Student: What is the target?

Tutor: A DUF4426 domain-containing protein from Aliidiomarina, or possibly one domain of it. The site spans several strands, with neighbouring helices and loops.

Student: The target sequence is MGAYTQLIARGLFMTLMLFAATVSAQQTAQVQGGQFERLGSWEVHYSAFPSSFLQPEVAQAYNLVRSRAQAVISISVLDQESKQSQRVAMSGYALNSLGQRKELNFRRITEGDALYYLSSIQHGNDDRYRFFITIRHGDNSEELRFTQTFYRN

The starting 75-residue minibinder is SKVEEALEKLSELMEKNEGSMDAFVEYLEKLSEEELEELLKQHDPFIRFLFTIISGGSGSPKIKKVLEEYRKSKQ

The predicted pose of the binder on its target:
Amino acid sequence: MGAYTQLIARGLFMTLMLFAATVSAQQTAQVQGGQFERLGSWEVHYSAFPSSFLQPEVAQAYNLVRSRAQAVISISVLDQESKQSQRVAMSGYALNSLGQRKELNFRRITEGDALYYLSSIQHGNDDRYRFFITIRHGDNSEELRFTQTFYRN
Amino acid sequence: SKVEEALEKLSELMEKNEGSMDAFVEYLEKLSEEELEELLKQHDPFIRFLFTIISGGSGSPKIKKVLEEYRKSKQ
């Protein structure tokens, strides 16, 4: 009983640690395929990266300011079954670690059959943001929530 | 997977290059067209987004070509 119980407990612990680490890592580092959520009939992929990541001409083309104190939020909304990009209305806000509300403005980028919704946000160092993003199409409305910590250095 | 490997490389190169994409663009441009096509065929929205933003810049002729051919194949 002891060895079997210990193996089960270790498996559950590793599963919980992996789940927590996966969420935290993707919210802070954005290293593995990005994050996604299944919301209604949609599969919503999201990522964040510093705007200084972009080459200057790319940032200019998207009307983004390159800065270590500015992050880009990228969202892709897919039909869950067909995996096709969906044209949606998108709005939202974020709360920083002090609870200050920052409104998000999204612009749609079209690249072939893919659609991306980009927004940007100013941040401090070690600044934890909670995102609340509403996605609408017709009578369908869903809310994406995620947390991301940003670093200036 | 190929996606995971590419994203791990991205993270590594960004740390070494103060968050710049330039080293990652160079890494991708050293891959064969077939390897780039295989990466896109994993159907990861973030990888496709990266190819899209890289294609808008300089120093990425192979990536631009491969992304364009991938788009045509999906029509």
């Amino acid at each position: 009983m002891g060895a079997y119980t210990q193996l089960i407990a270790r498996g559950l612990f590793m599963t919980l640690m992996l789940f927590a680490a996966t969420v935290s890592a993707q919210q802070t580092a954005q290293v593995q395929g990005g994050q996604f959520e299944r919301l209604g009939s949609w599969e919503v992929h999201y990522s964040a990266f510093p705007s200084s990541f972009l080459q200057p001409e790319v940032a200019q083309a998207y009307n983004l300011v390159r800065s270590r104190a500015q992050a880009v939020i990228s969202i892709s909304v897919l039909d869950q079954e067909s995996k096709q990009s969906q044209r949606v209305a998108m709005s939202g806000y974020a709360l920083n670690s002090l609870g200050q509300r920052k409104e998000l403005n999204f612009r749609r980028i079209t690249e072939g059959d893919a659609l991306y919704y980009l927004s940007s946000i100013q941040h401090g160092n070690d600044d934890r943001y909670r995102f609340f993003i509403t996605i609408r199409h017709g009578d369908n409305s869903e809310e994406l929530r995620f947390t991301q910590t940003f670093y200036r250095n | 997977s190929k996606v995971e490997e590419a994203l791990e490389k991205l993270s590594e190169l960004m740390e070494k290059n103060e968050g710049s994409m330039d080293a990652f663009v160079e890494y991708l441009e050293k891959l064969s067209e077939e390897e780039l096509e295989e990466l896109l065929k994993q159907h990861d929205p973030f990888i496709r987004f990266l190819f899209t933003i890289i294609s808008g810049g300089s120093g990425s002729p192979k990536i631009k070509k491969v992304l364009e051919e991938y788009r045509k194949s999906k029509q």

Tutor: All structures and binding effects here come from computation, not measurement. Each design mutates the template, the best binder so far, and is compared with it.

Student: Take V to A at position 3, L to P at 7, F to L at 46 and F to Y at 49. Binder V3 has no steady contact, L7 touches target G33, F46 touches G33 and S47, and binder F49 nestles among target F49, S74, Y116 and L118. Is binding predicted to be better?

Tutor: No, far worse, with no reliable pose. Proline may disrupt the first helix, but these mutations cannot be judged separately.

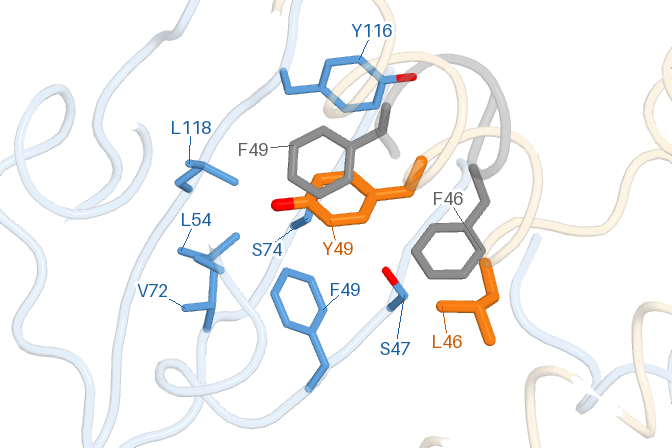
F to Y at position 49 and F to L at 46 near target S47, F49 and Y116, with old side chains gray, new ones orange and target residues blue. Dashes in these pictures mark polar contacts in a single prediction; the text follows the consensus of the predictions, so the two can differ.

Student: Consider E to K at position 8, R to K at 48, F to M at 49 and S to E at 58. Binder E8 lacks steady contacts, R48 engages target E111, D113 and A114, position 49 fills that same aromatic patch, and S58 hydrogen-bonds to target Q55 and E57. Does the modelled binder stick better?

Tutor: No, predicted binding is much worse, and the pose shifts. Lysine 48 keeps only the D113 salt bridge, and methionine loses target S74 and L118. Glutamate 58 makes no steady contact, perhaps repelled by target E57.

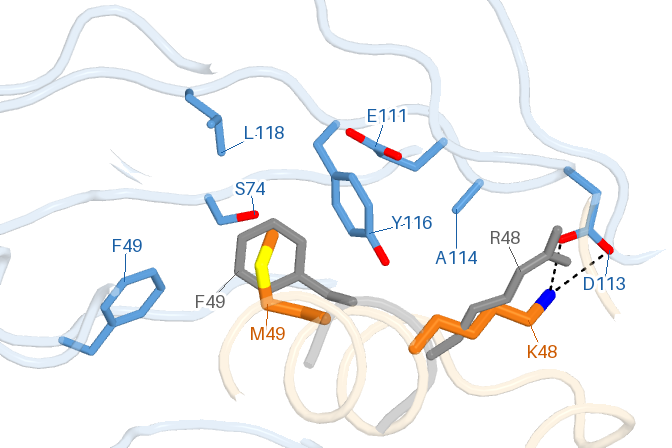
F to M at position 49 and R to K at 48 near target F49, E111, D113 and Y116.

Student: Are L to P at position 7, S to R at 11, E to I at 18 and D to H at 44 favourable? Binder L7 rests against target G33, while the others graze target V31, R68 and G33, respectively.

Tutor: The prediction is strongly unfavourable. The new residues make glancing contacts at most, and binder L10 and M14 lose target F53 and P50, respectively. Proline within a helix is again a suspect.

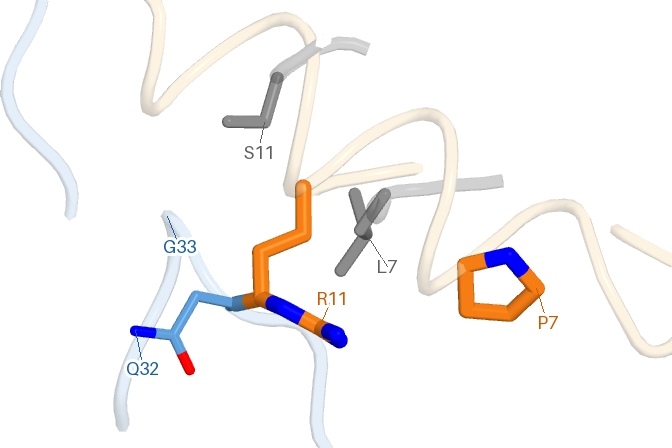
S to R at position 11 and L to P at 7 near target Q32 and G33, with the old binder laid onto the new pose.

Student: Binder M21 lies against target F53 and bonds to its backbone, while F46 touches target G33 and S47. True or false: M to S at position 21 with F to N at 46 would outperform the template.

Tutor: True in the model, and this becomes the template. Serine still engages target F53, while asparagine hydrogen-bonds to target S47 and the Y46 backbone. The pose shifts, and binder L10 and M14 leave F53. A polar amide plausibly suits the strand's exposed backbone, though either mutation could be responsible.

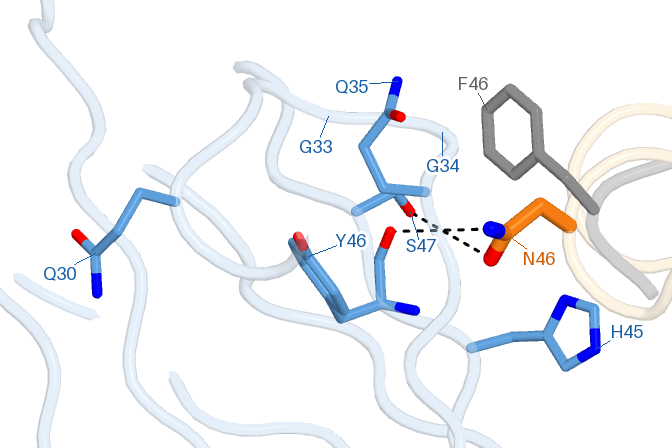
F to N at position 46 beside target H45, Y46 and S47.

Student: Tell me if E to A at position 8, L to H at 31, F to L at 49 and R to V at 71 compromise binding. Binder E8 and L31 lack steady contacts, position 49 now also reaches target Y62, and R71 pairs with target E111.

Tutor: They strengthen predicted binding, and all carry forward. Leucine 49 keeps target F49 and Y116, valine loses the salt bridge, and positions 8 and 31 stay unengaged. Binder L10 regains target F53, and M14 meets A48 and P50. The smaller leucine may let the first helix settle, but its effect is not isolated.

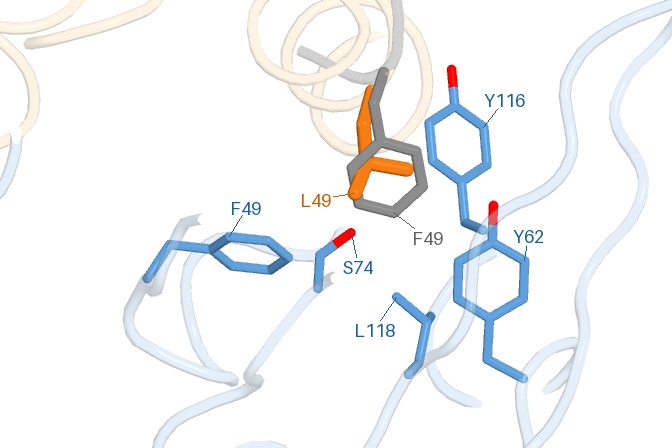
F to L at position 49 among target F49, Y62, Y116 and L118.

Student: Binder N17 hydrogen-bonds to target R68 and Y151, and R48 to the E111 backbone while pairing with D113. Is binding better with N to Q at position 17 and R to D at 48?

Tutor: No, it is predicted to be far worse, and no dependable pose emerges. Aspartate would face an acidic target loop, so repulsion is plausible, although glutamine may contribute.

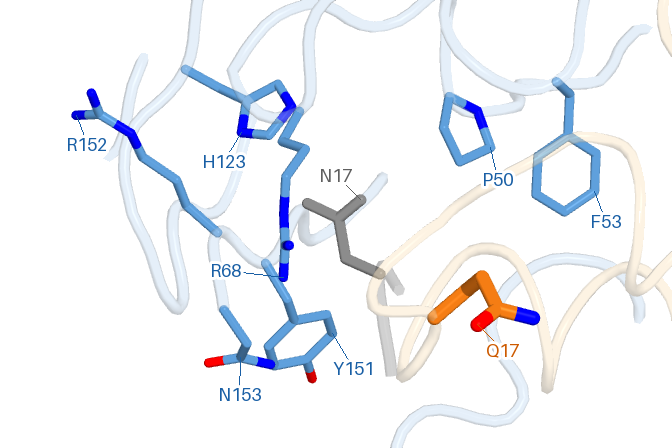
N to Q at position 17 near target R68 and Y151, with the variant laid onto the earlier design's pose.

Student: What about E to I at position 4, E to S at 15, K to F at 16 and S to D at 58? Binder E4 skims target Q32, E15 engages Y151 and N153, K16 brushes N153, and S58 bonds to E57. Do they improve the hold?

Tutor: No, modelled binding drops sharply. The pose moves, positions 15 and 16 only graze the target, and binder L10 and M14 lose hydrophobic contacts. Aspartate 58 loses target E57, again suggesting that an acid fits poorly there.

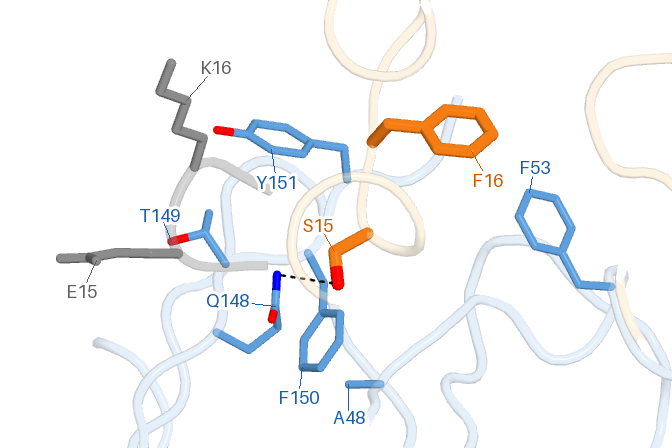
E to S at position 15 and K to F at 16 near target Q148 and Y151, with the old binder laid onto the new pose.

Student: Binder N46 hydrogen-bonds to target Y46 and S47. Is N to H at position 46 favourable?

Tutor: Very unfavourable, by prediction. Histidine trades those bonds for one to the target's Q35 backbone, and binder M14 and E15 lose contacts near the target's C-terminus. Asparagine's particular size and geometry seem to matter, beyond polarity alone.

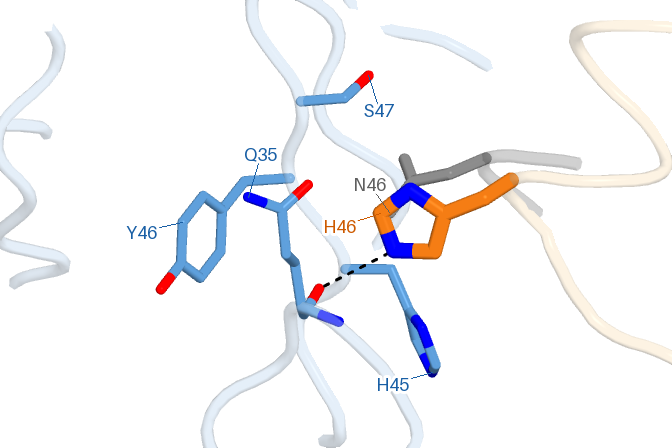
N to H at position 46 beside target Q35, Y46 and S47.

Student: Binder E15 touches target Y151 and bonds through its backbone to N153, while G59 grazes Q55. True or false: E to R at position 15 with G to P at 59 would beat the template.

Tutor: False, it is expected to underperform. Arginine keeps target Y151 but loses N153, and binder S58 loses its bond to target E57. Proline may constrain that binder loop, though the charge reversal could also cost something.

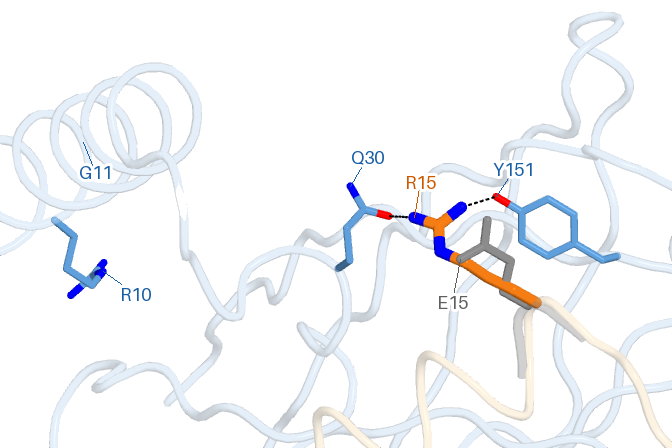
E to R at position 15 near target Q30 and Y151.

Student: Tell me if L to K at position 7, A to G at 8, I to L at 53 and K to V at 74 weaken binding. Binder L7 and A8 have no steady contacts here, I53 meets target F49, L54, Q55 and V58, and K74 pairs with D113.

Tutor: Yes, predicted binding suffers. Leucine 53 loses target V58, and valine cannot form the salt bridge. Glycine may also loosen the first helix, so the blame is uncertain.

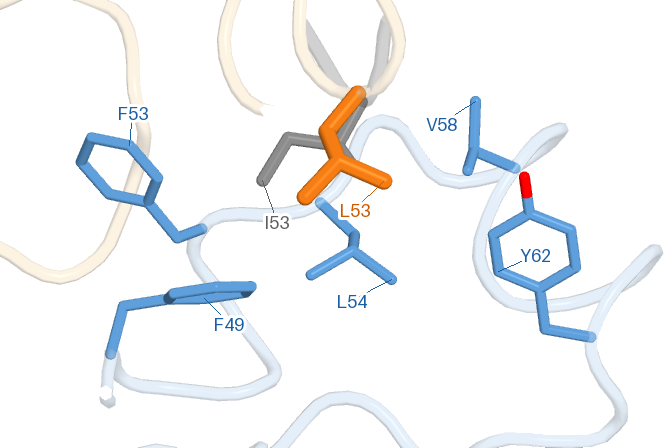
I to L at position 53 near target F49, L54 and V58.

Student: Binder L10 leans on target F53, and E15 engages Y151 and N153. Is binding better with L to N at position 10 and E to R at 15?

Tutor: No, it is computed to be worse. Asparagine only brushes target F53, and arginine loses Y151. A polar side chain probably covers the aromatic ring poorly, but both mutations may matter.

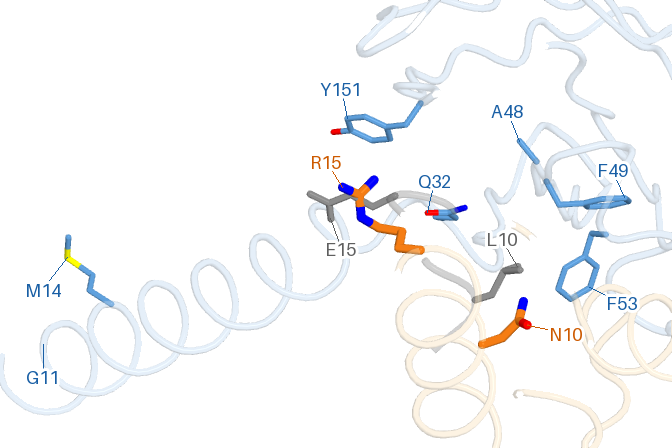
L to N at position 10 and E to R at 15 near target F53 and Y151.

Student: Binder N17 hydrogen-bonds to target R68 and Y151. Does N to G at position 17 make it stick better?

Tutor: Yes, predicted binding improves, giving a new template. Glycine only skims those residues, but backbone hydrogen bonds appear from binder K16 to target N153, G19 to S52 and I54 to Q55, while E15 loses N153. Its flexibility may let the loop seat more comfortably.

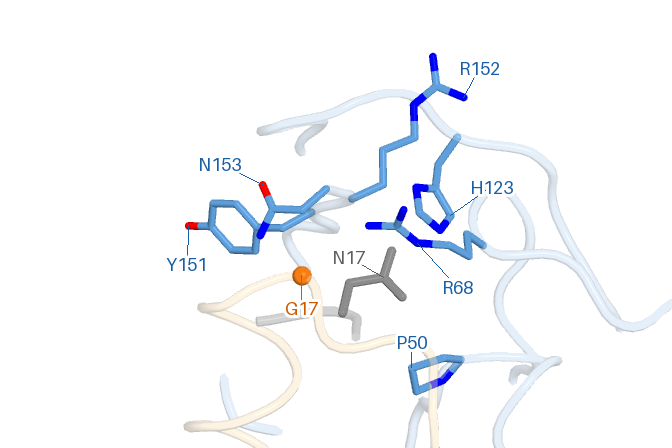
N to G at position 17 near target R68, Y151, R152 and N153.

Student: Binder G59 lightly touches target Q55. Is G to L at position 59 favourable?

Tutor: No, the model finds it highly unfavourable. Leucine gains no steady contact, and binder I54 loses its bond to target Q55. This loop may need a backbone shape that glycine allows, which would fit the proline result too.

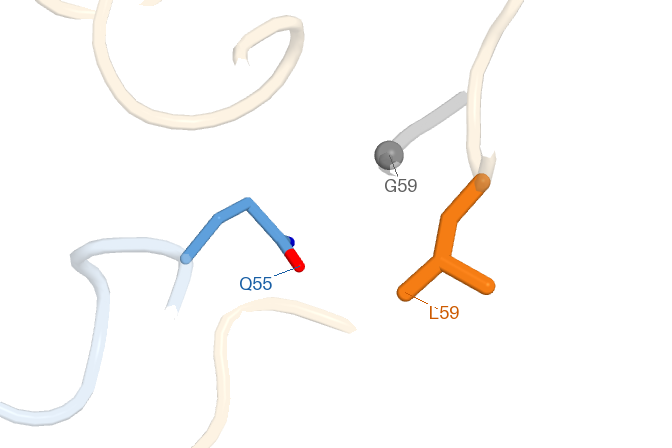
G to L at position 59 near target Q55.

Student: Binder L7 touches target G34, S21 touches F53, P45 meets H45, S76 and L78, and L49 meets F49 and Y116. True or false: L to E at position 7, S to M at 21, P to A at 45 and L to R at 49 would outperform the template.

Tutor: False, the prediction falls far short and offers no credible pose. Burying arginine in an aromatic patch is one likely cost among several.

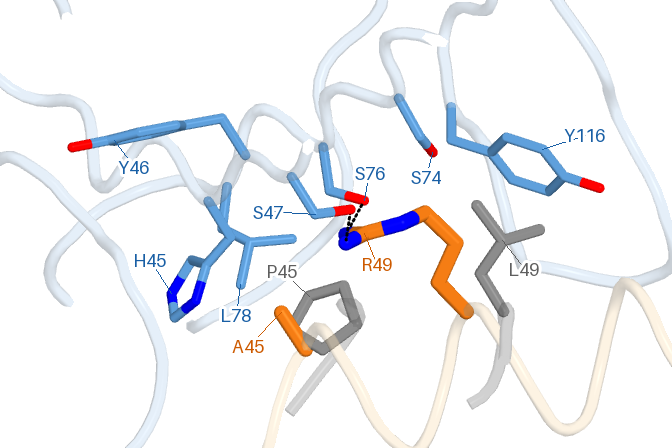
L to R at position 49 and P to A at 45 near target H45, S76, L78 and Y116.

Student: Tell me if L to I at position 10, E to I at 15, K to R at 16 and G to A at 56 compromise binding. The old residues touch target F53, Y151, N153 and, lightly, Q55 to V58, respectively.

Tutor: Yes, severely in the model. The pose shifts, positions 10 and 16 disengage, and isoleucine 15 meets target Q35 and Q148 instead. Binder M14 loses target A48, P50 and F150, suggesting that the first helix is displaced.

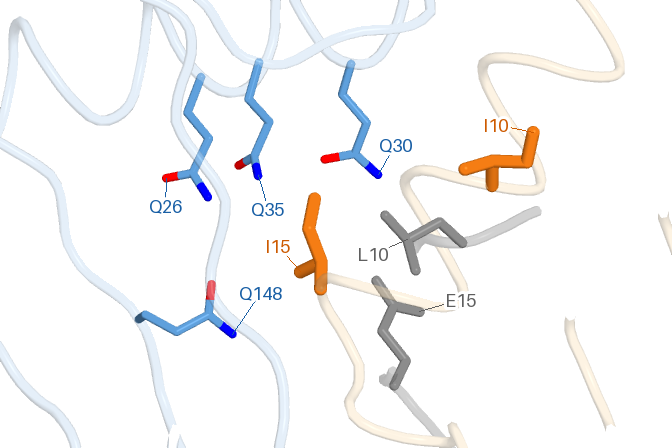
E to I at position 15 and L to I at 10 near target Q35 and Q148, with the old binder laid onto the new pose.

Student: Binder E15 rests on target Y151. Is binding better with E to Q at position 15?

Tutor: No, it is predicted to be worse. Glutamine keeps that contact, while elsewhere binder K74 loses its salt bridge and R48 gains one. The negative charge may help, but the contacts do not explain why.

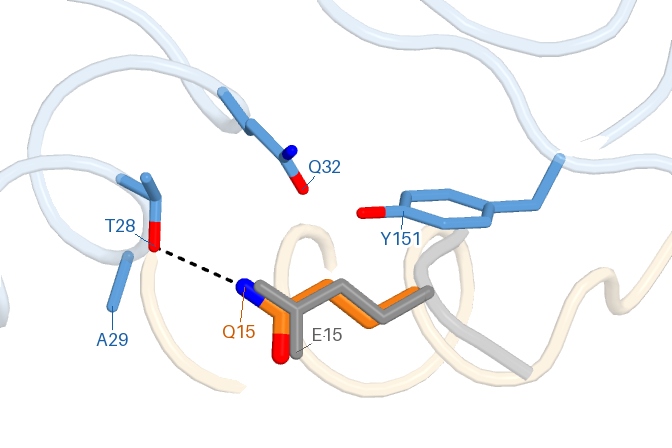
E to Q at position 15 near target Q32 and Y151.

Student: Binder E68 has no steady target contact. Does E to D at position 68 improve the hold?

Tutor: No, predicted binding stays roughly where it was, and the template stands. Aspartate also makes no steady contact and preserves the charge, which probably explains the tie.

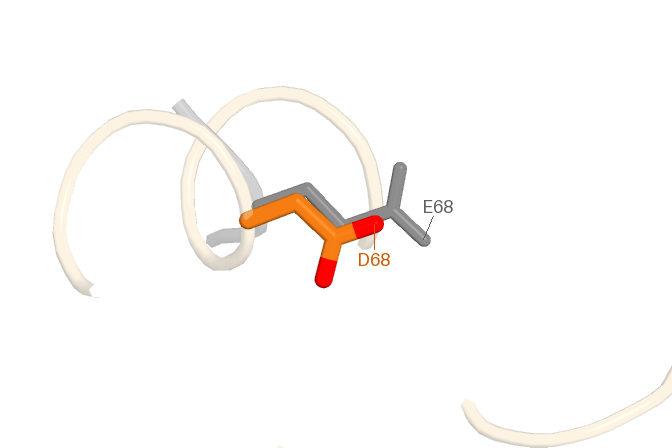
E to D at position 68, with no target residue close enough to be drawn.

Student: Which design is best overall?

Tutor: The one carrying A8, G17, S21, H31, N46, L49 and V71. It has a confidently modelled interface and is predicted to bind far better than the start.

Its sequence is SKVEEALAKLSELMEKGEGSSDAFVEYLEKHSEEELEELLKQHDPNIRLLFTIISGGSGSPKIKKVLEEYVKSKQ

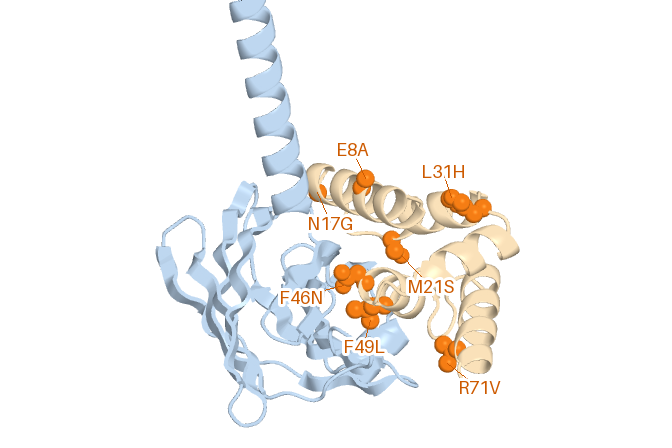
The final complex, with the target pale blue, the binder pale orange and side chains that differ from the start as orange spheres.

Student: What does this target want from a binder?

Tutor: The predictions favor hydrophobic side chains at binder positions 10, 14, 49 and 53, covering target F49, P50, F53, Y116 and F150, with P45 against target H45, S76 and L78. They favor asparagine at 46 to bond with the strand, basic R48 and K74 facing target D113, and S58 bonding to target E57. Single mutations give the clearest support to binder N46, E15, G17 and G59.

They disfavor histidine at 46, leucine at 59 and removing the charge at 15. Less certainly, because these came in combinations, they argue against proline in the first helix, acids at 48 or 58, and polar or charged side chains at 10 or 49.